# Substitutions at a Methionine-Rich Surface of an SCP2 Domain

The target is the SCP2 sterol-binding domain-containing protein from *Rubrobacter taiwanensis*. Domains of this family are known for binding sterols and other lipids.

Target sequence: MKTDNVSRYKPGTGGSVSRYGSAAEYFDHISRNLDPERARGIKGTYLFDISGAGKWTADFRDGEVTIEEGETKEPECTIMAGEEDWLRLVSGELDPMSATMSGKLRMKGDMSKAMQLQKIL

The binder is an antibody Fv, made of a heavy (VH) and a light (VL) variable domain. Residues are numbered sequentially along each chain.

Starting design: VH: QVQLLQSGAELVRPGSSVKISCKASGYTFTNFMMHWVKQRPGQGLEWIGQILLGTGDAHYNGNFRDKATLTADKSSSTAYMHLSSLTSEDSAVYFCARGTERPPGFEYWGQGTLVTVSA VL: DIQMTQSPASLSVSVGETVTITCRASENAGKYLIWYQQKQGKSPQLLVYATSKLADGVPSRFSGSGSGTQYSLKINSLQSEDFGSYYCQHMSFFTSTFGAGTKLEIK

This is the structural model for those sequences.
């Protein structure tokens, strides 16, 4: 059964996406508005396990992405973070390496897939 | 203040093993990575691997995957490195080092543990 | 794995001189290029992180720069306490690679 967690929020900032209100809002936005240049070189199936928010399965295809709520496929790489830390990561407020060093960003599975994400975080 | 205190020097025979400890103190740092670094006499630094203290998740330099095993005891804030099947090539000073959120580099280092493998 | 080629391997200089140490990466190293100083018999100390940011307490005569595959550490007006070994390091999420080091000696 699909959840009623489909976001109807749209960013009202005239194209600015510097901070999202929730992980669900982030993944909904990216599913529709991925910048192909930012996603260049990312391929494969990722699970984003965002504690306090939920899980999202993302299939990256070198500049394109398909995102579904939940764990819908066997992931090649799993990315784990708390919701607040995730929002700080995707806004640029939290440095990815600093997050890794402090355990706020964790990754498991295919190391080459994890390294692809390092390029855009 | 953060301190990393390593176990004392080891003199061991070829073919044996050794376990080095690194006790963190000063602040409680769950979820921080601990790194291990090798330095043979008169030579440079070589990264061995990393372990997340809170989970025990570890990653290794491929050259050390069959040599080193990293573990952690969260309750005592102590990281361990086990070195197996020792040879003279393993004679070195071994450091533990700890990253921080700010800065992301290795800001804190243990004093080093000298391992001497007598051939 | 990214390889870090550090040069020179050693350098003999006088107090007051300006020194440049370089690291070449086998591929784009990004922004996680780090420099350490190590005095003989001591643990390494963090000097520069994120290519160009000085760690706390590091004198302003040190500076880091670079991008892509080429990175440098510069020491202006060398002081007697600056002699020792210097290492660059590249960090990624799962691995780290040190350069071979540069020994800085008194001429």
């Amino acid at each position: 059964m699909k959840t009623d967690n489909v976001s109807r929020y749209k960013p009202g900032t005239g194209g600015s996406v510097s901070r999202y209100g929730s992980a669900a809002e982030y993944f909904d936005h990216i599913s529709r508005n991925l910048d192909p240049e930012r996603a260049r070189g990312i391929k494969g199936t990722y699970l984003f396990d965002i504690s306090g928010a939920g899980k999202w399965t993302a299939d990256f295809r070198d500049g394109e992405v398909t995102i579904e709520e939940g764990e819908t496929k066997e992931p090649e790489c799993t990315i784990m973070a708390g919701e607040e830390d995730w929002l700080r990561l995707v806004s640029g407020e939290l440095d990815p390496m600093s997050a890794t060093m402090s355990g706020k960003l964790r990754m498991k599975g295919d190391m080459s897939k994890a390294m692809q994400l390092q390029k855009i975080l | 203040q953060v301190q990393l205190l390593q176990s004392g020097a080891e003199l061991v025979r070829p073919g044996s093993s050794v376990k080095i400890s690194c006790k963190a103190s000063g602040y409680t740092f769950t979820n921080f990575m601990m790194h291990w670094v090798k330095q043979r006499p008169g030579q440079g630094l070589e990264w061995i691997g990393q372990i997340l203290l809170g989970t025990g998740d570890a990653h290794y330099n491929g050259n050390f995957r069959d040599k080193a095993t990293l573990t952690a005891d969260k309750s005592s804030s102590t990281a361990y490195m086990h070195l197996s099947s020792l040879t003279s090539e393993d004679s070195a000073v071994y450091f533990c080092a700890r990253g921080t959120e700010r800065p992301p580099g290795f800001e804190y280092w243990g004093q080093g543990t000298l391992v001497t493998v007598s051939a | 794995d990214i390889q870090m080629t550090q040069s020179p391997a050693s350098l003999s200089v006088s107090v007051g001189e300006t020194v440049t140490i370089t690291c070449r990466a086998s591929e784009n190293a990004g922004k996680y290029l780090i420099w350490y100083q190590q005095k003989q018999g001591k643990s390494p100390q963090l000097l520069v992180y994120a290519t160009s940011k000085l760690a706390d307490g590091v004198p302003s005569r040190f500076s880091g720069s670079g991008s892509g595959t080429q990175y440098s550490l510069k020491i202006n007006s060398l002081q007697s306490e600056d002699f020792g070994s210097y290492y660059c390091q590249h960090m990624s999420f799962f691995t780290s690679t040190f350069g071979a080091g540069t020994k800085l000696e008194i001429k």

Both the structures and the binding outcomes described here are computational estimates; none has been measured.

The site on the target is rich in methionine, with Met97, Met101, Met107, Met111 and Met115 forming much of its surface. Charged residues, notably Asp95, Lys104 and Arg106, lie among them. In the starting model, VL covers the methionines with Met91, Phe93 and Phe94, while VL Lys31 and Tyr32 engage Asp95. VH places Met33 and Phe106 on Met101, and VH Glu101 pairs with Lys104. Each round below applies its substitutions to the baseline, meaning the best design so far.

## 1. M91W and F93T in VL

Both substitutions fall in CDR-L3. Modeling suggests that, upon M91W and F93T together, the binder loses much of its affinity for the target, so the baseline stands. In the baseline, Met91 rests on target Met97 and Met101, and Phe93 reaches Pro96, Met97, Thr100, Met107 and Gln118. The double mutant has no reliably modelled interface, so its new contacts cannot be read. Threonine is smaller and more polar than phenylalanine, which may leave the methionines less well covered, but the pair does not show which change matters more.

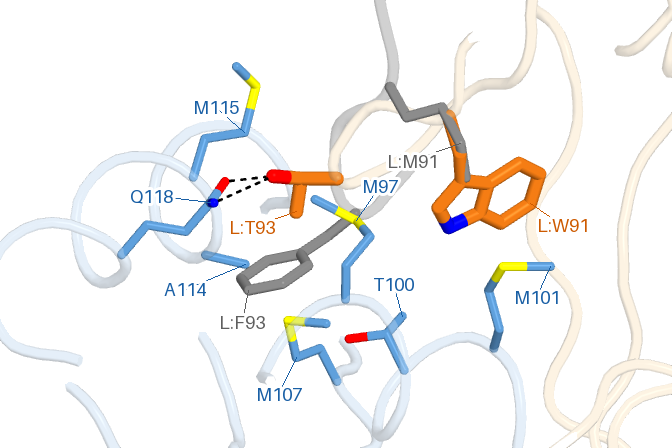
Close-up of M91W and F93T in VL near target Met97, Thr100, Met101, Met107, Ala114, Met115 and Gln118, with the old side chains gray, the new ones orange and the target blue. Throughout, dashed lines are the polar contacts of just the one model drawn; the text follows the consensus of the predictions, so the two can differ.

## 2. T55W and T100M in VH

T55W lies in CDR-H2 and T100M in CDR-H3. The T55W/T100M mutant should bind the target less avidly than the baseline, which is kept. Thr55 starts out against the target's Arg106, and Thr100 only grazes Met101. The model does not place the altered interface with confidence. One possible reason is that the two larger side chains are hard to fit at these positions, though neither is tested alone.

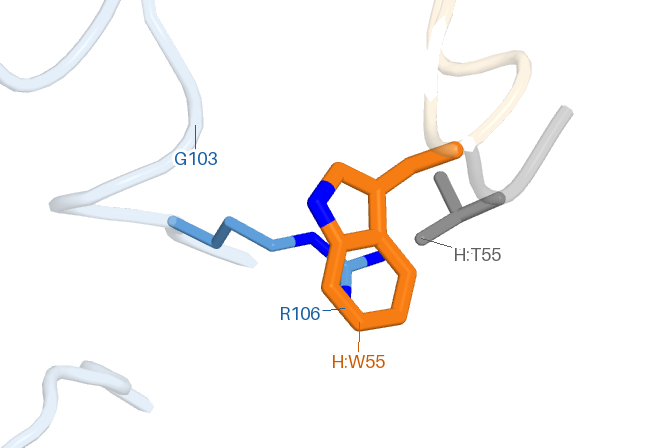
Close-up of T55W in VH near target Gly103 and Arg106.

## 3. F106Y in VH and F94Y in VL

Here one phenylalanine in CDR-H3 and one in CDR-L3 each become tyrosine. The F106Y/F94Y variant is predicted to gain affinity for the target, and both substitutions enter the baseline. VH Tyr106 stays on Met101, as Phe106 did. VL Tyr94 keeps Met107 and Met111, exchanges Ala114 for Thr100, and adds a side-chain hydrogen bond to the backbone of Met107. That polar contact, made without giving up the aromatic ring, may contribute, but the round does not separate the two substitutions.

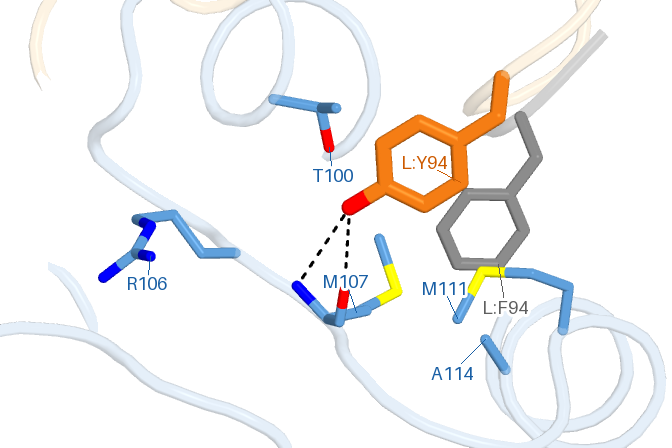
Close-up of F94Y in VL near target Thr100, Arg106, Met107, Met111 and Ala114.

## 4. G99V in VH and F93V in VL

G99V is in CDR-H3 and F93V in CDR-L3. Introducing G99V and F93V into the binder is expected to lower its affinity for the target, and the baseline is unchanged. VH Gly99 has only a marginal contact with Met101, and Val99 has no lasting one. VL Phe93 spans Pro96, Met97, Thr100, Met107, Met115 and Gln118, whereas Val93 covers only Met97, Thr100 and Met101. Elsewhere, VH Met33 loses its backbone hydrogen bond with Met101, while VH Thr100 gains one to Ser98 through its own backbone. The smaller valine at VL 93 plausibly accounts for some of the loss, although G99V may also contribute.

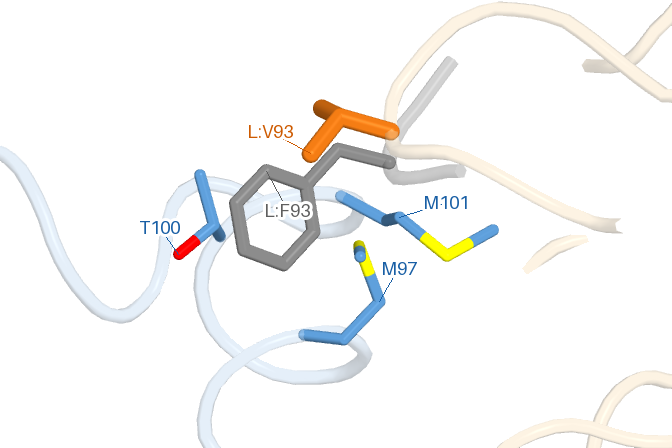
Close-up of F93V in VL near target Met97, Thr100 and Met101, with the old binder laid onto the new pose.

## 5. E101D in VH and Y94W in VL

E101D shortens an acidic side chain in CDR-H3, and Y94W enlarges an aromatic one in CDR-L3. The effect of E101D and Y94W on binding, judged against the baseline, is a predicted reduction; neither is carried forward. VH Glu101 forms salt bridges with the target's Arg88 and Lys104, but Asp101 makes only marginal contacts. VL Trp94 still covers Met107 and Met111 and regains Ala114, yet loses Thr100 and the hydrogen bond to Met107. The salt bridge from VL Lys31 to Asp95 also disappears. Aspartate's shorter reach is a likely factor, as is the lost hydrogen bond, but their shares are unknown.

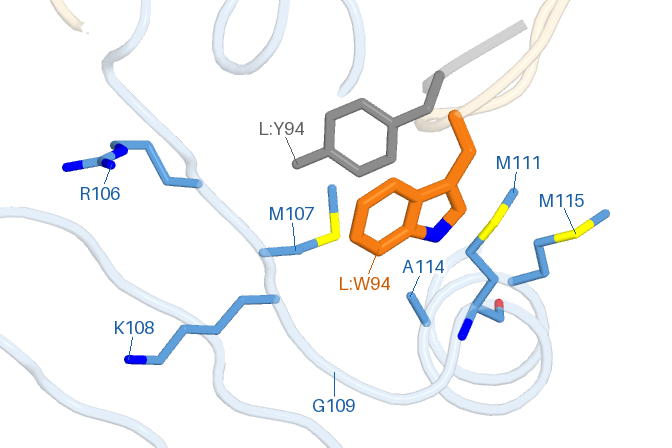
Close-up of Y94W in VL near target Arg106, Met107, Lys108, Gly109, Met111, Ala114 and Met115.

## 6. M33N in VH

This single substitution in CDR-H1 exchanges a hydrophobic side chain for a polar one. Here is the call for M33N: predicted binding is sharply down, and the baseline remains. Met33 lies against the target's Met101 and shares a backbone-to-backbone hydrogen bond with it. With Asn33, the model gives no dependable view of the interface. The loss may reflect a poorer match between asparagine and the hydrophobic methionine.

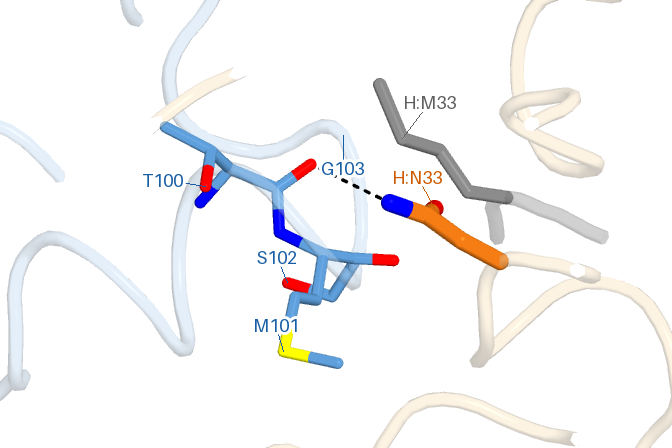
Close-up of M33N in VH near target Thr100, Met101, Ser102 and Gly103.

## 7. G105Y in VH

Glycine, which has no side chain beyond a hydrogen, becomes a bulky tyrosine in CDR-H3. Modeling suggests that, upon G105Y, the binder loses affinity for the target, so Gly105 stays. Both residues make only a fringe contact with Met101. VH His35 newly settles on Met101, which does not explain the decline. Added bulk without a firm contact of its own may be unhelpful here.

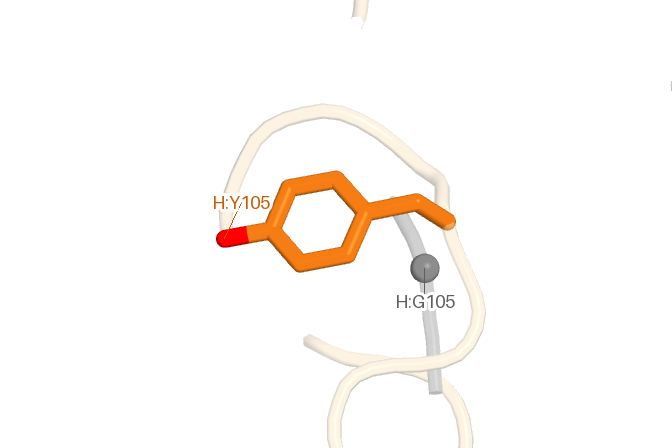
Close-up of G105Y in VH, where no target residue is close enough to be drawn.

## 8. S92D and F93Q in VL

These neighbouring substitutions in CDR-L3 introduce a negative charge and a polar amide. The S92D/F93Q mutant should bind the target far less avidly than the baseline, which carries on. Ser92 rests on Met115, and Phe93 covers its broad patch from Pro96 to Gln118. No trustworthy interface emerges for the replacements. Charge and polarity are probably a poor match for a surface so rich in methionine, though the two effects cannot be divided.

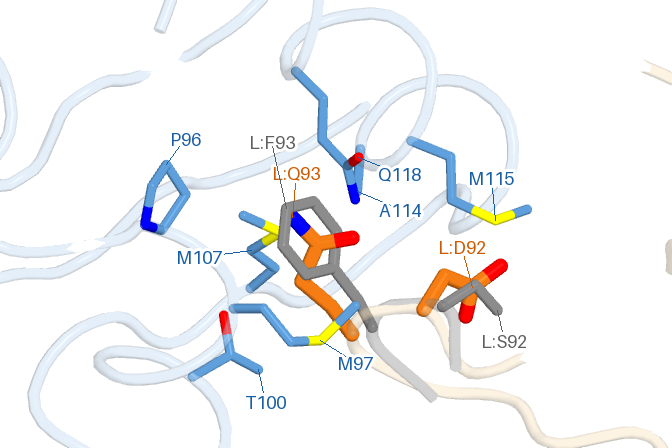
Close-up of S92D and F93Q in VL near target Pro96, Met97, Thr100, Met107, Ala114, Met115 and Gln118.

## 9. Y32V and F93G in VL

Y32V is in CDR-L1 and F93G in CDR-L3, and each removes an aromatic ring. The Y32V/F93G variant is predicted to lose a great deal of affinity for the target; the baseline is retained. Tyr32 hydrogen-bonds to Asp95 and lies on both Asp95 and Met97, while Phe93 covers the neighbouring methionines. The mutant's own contacts are not modelled reliably. Losing two aromatic side chains at once is a reasonable explanation, with no way to rank them.

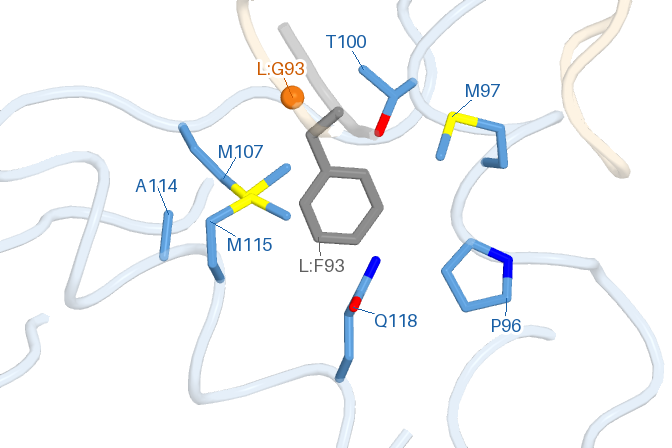
Close-up of F93G in VL near target Pro96, Met97, Thr100, Met107, Ala114, Met115 and Gln118, with the variant laid onto the earlier design's pose.

## 10. N31S and P103Y in VH

N31S is in CDR-H1 and P103Y in CDR-H3. Introducing N31S and P103Y into the binder is predicted to raise its affinity for the target, and both join the baseline. The direct contacts hardly change: residue 31 skims Met101, Ser102 and Gly103 before and after, and residue 103 does the same with Ser98. The one new contact is VH His35 against Met101. These contacts do not explain the gain, nor do they assign it to either substitution.

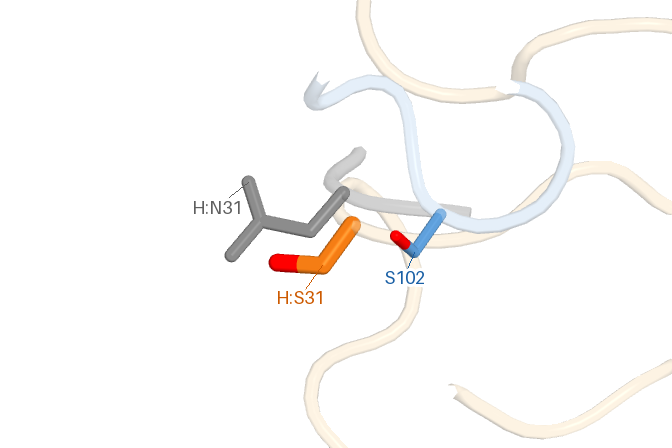
Close-up of N31S in VH near target Ser102.

## 11. M33N in VH

The CDR-H1 substitution is repeated on the updated baseline. The effect of M33N on binding, judged against the baseline, is again a predicted reduction, and Met33 is kept. This time the interface is modelled clearly. Asn33 still touches Met101, keeps the backbone pairing and adds a side-chain hydrogen bond to the backbone of Thr100. Around it, however, VH His35 leaves Met101, Leu52 leaves Gly103, and Asp57 loses its salt bridge with Arg106. The extra hydrogen bond apparently does not make up for these losses.

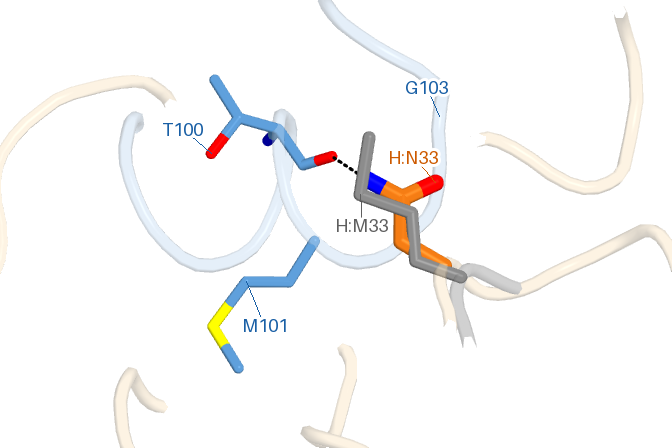
Close-up of M33N in VH near target Thr100, Met101 and Gly103.

## 12. G105Y in VH

Tyrosine is tried again at this CDR-H3 glycine, now on the newer baseline. Here is the call for G105Y: predicted binding is down, and the baseline holds. Gly105 lightly touches Met101, while Tyr105 finds no stable partner on the target. As before, the larger side chain seems to bring bulk without a compensating contact.

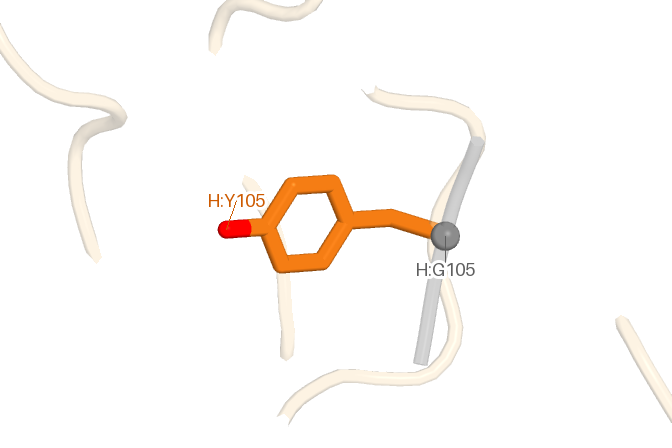
Close-up of G105Y in VH, where no target residue is close enough to be drawn.

## 13. R102K in VH

One positively charged residue replaces another in CDR-H3. Modeling suggests that, upon R102K, the binder roughly retains its affinity for the target; Arg102 stays in the baseline. Both side chains make only a glancing contact with Ser98. VH Glu101 now also lies against Lys104, and Pro104 against Asp95, without a clear benefit. Preserving the charge at a lightly engaged position may explain the small effect.

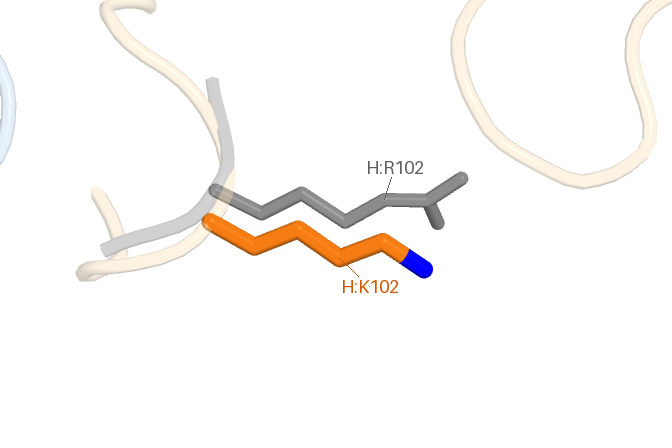
Close-up of R102K in VH, where no target residue is close enough to be drawn.

## 14. M33N and G105Y in VH

Two substitutions already seen singly are now combined. The M33N/G105Y mutant should bind the target far less avidly than the baseline, which is preserved. Asn33 again contacts Met101 and hydrogen-bonds to the backbone of Thr100, and Tyr105 stays at the margin of Met101. VH Leu52 leaves Gly103, and VL Met91 leaves Met97. The substitutions do not appear to rescue each other, and the contacts only partly account for so large a drop.

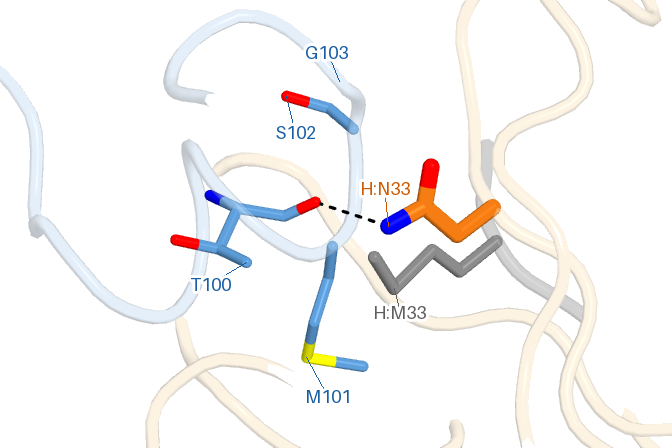
Close-up of M33N in VH near target Thr100, Met101, Ser102 and Gly103.

## 15. Y32F in VL

This CDR-L1 substitution removes a hydroxyl group and keeps the aromatic ring. The Y32F variant is predicted to lose a large amount of affinity for the target, so Tyr32 remains. Tyr32 hydrogen-bonds to Asp95 and also lies against Asp95, Met97 and Gln118; Phe32 keeps only Met97. The nearby salt bridge between VL Lys31 and Asp95 is lost too, as is the contact of VH His35 with Met101. Phenylalanine cannot replace the hydroxyl's hydrogen bond, which probably weakens the hold on Asp95.

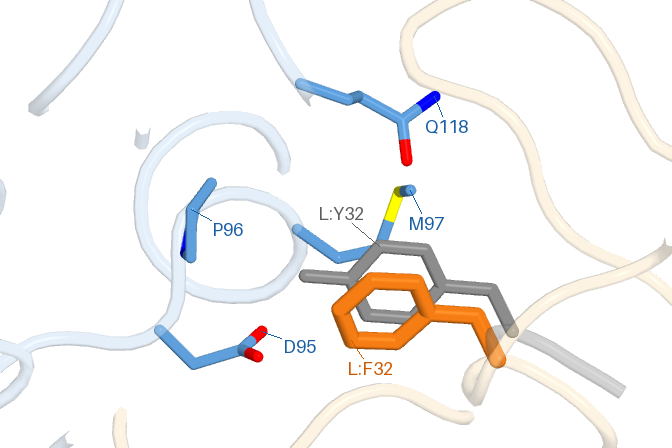
Close-up of Y32F in VL near target Asp95, Pro96, Met97 and Gln118.

## 16. E101R in VH

An acidic CDR-H3 residue becomes a basic one. Introducing E101R into the binder is predicted to lower its affinity for the target severely, and Glu101 is retained. Glu101 forms a salt bridge with Lys104, whereas Arg101 brings a like charge close to that lysine. VH Phe32 also loses Ser102, and both His35 and Tyr106 lose Met101. Repulsion in place of attraction is the likeliest reason.

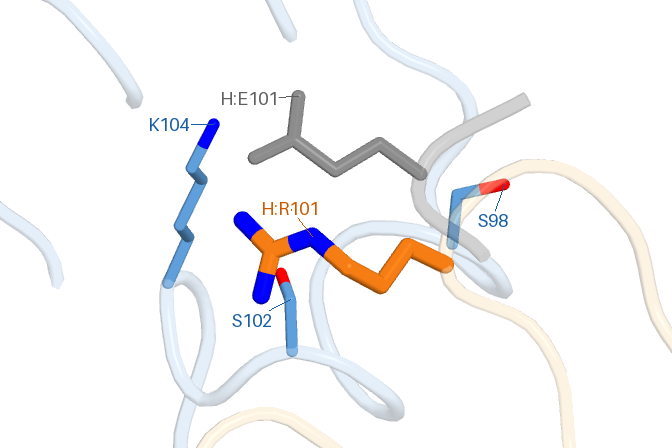
Close-up of E101R in VH near target Ser98, Ser102 and Lys104.

## 17. K53N in VL

In CDR-L2, a long, charged side chain becomes a shorter, neutral one. The effect of K53N on binding, judged against the baseline, is a predicted improvement, and the substitution is carried forward. Lys53 has no lasting contact with the target, but Asn53 rests on Tyr9. VH Tyr103 and Pro104 also come to lie on Tyr9, and Pro104 reaches Asp95. Asparagine's smaller, uncharged side chain may suit the approach to this tyrosine better.

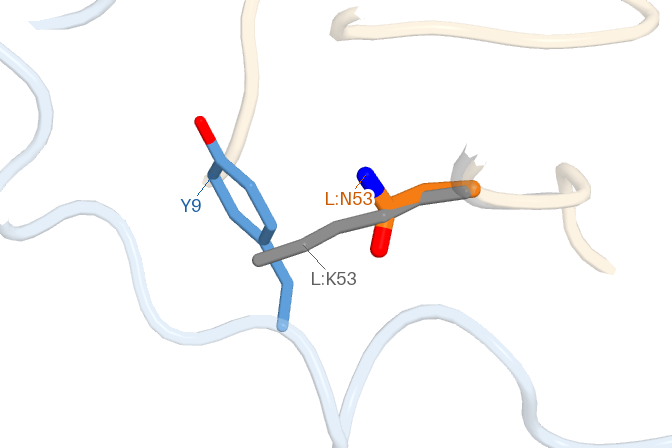
Close-up of K53N in VL near target Tyr9, with the old binder laid onto the new pose.

## The final design

The best design overall is the one from round 17. It carries N31S, P103Y and F106Y in VH, with K53N and F94Y in VL, and its predicted binding is far better than that of the starting design.

Final design: VH: QVQLLQSGAELVRPGSSVKISCKASGYTFTSFMMHWVKQRPGQGLEWIGQILLGTGDAHYNGNFRDKATLTADKSSSTAYMHLSSLTSEDSAVYFCARGTERYPGYEYWGQGTLVTVSA VL: DIQMTQSPASLSVSVGETVTITCRASENAGKYLIWYQQKQGKSPQLLVYATSNLADGVPSRFSGSGSGTQYSLKINSLQSEDFGSYYCQHMSFYTSTFGAGTKLEIK

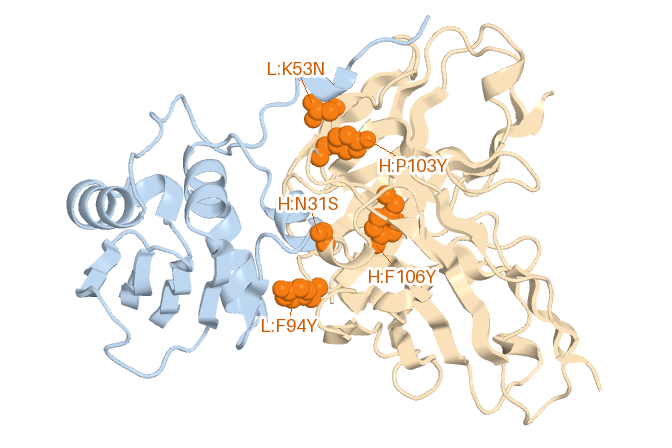
The whole final complex, with the target pale blue, the binder pale orange and the side chains that differ from the start shown as orange spheres.

## What this target wants from a binder

The predictions favor broad, mostly hydrophobic cover over the methionines. At VL 93, phenylalanine spans the patch, and threonine, valine, glutamine and glycine all accompany losses, though always beside a second substitution. At VL 94, tyrosine appears in a gain and tryptophan in a loss, again in pairs, so the preference for tyrosine is tentative. Methionine is favored at VH 33, where asparagine alone does worse on two baselines.

The charged rim calls for matched partners. VL 32 favors tyrosine, whose hydroxyl reaches Asp95; phenylalanine alone is costly. VH 101 favors glutamate opposite Lys104, and a positive charge there is best avoided. Aspartate looks less suitable, but it is tested only alongside another change. At VH 102, arginine and lysine appear interchangeable.

At VL 53, asparagine is favored over lysine, alongside new contacts with Tyr9. Glycine is favored at VH 105, where tyrosine does worse each time it is tried. The gain from N31S and P103Y belongs to the pair and remains unexplained. Overall, the predictions favor keeping the aromatic and methionine cover, matching charges at the rim, and avoiding bulk that finds no firm contact.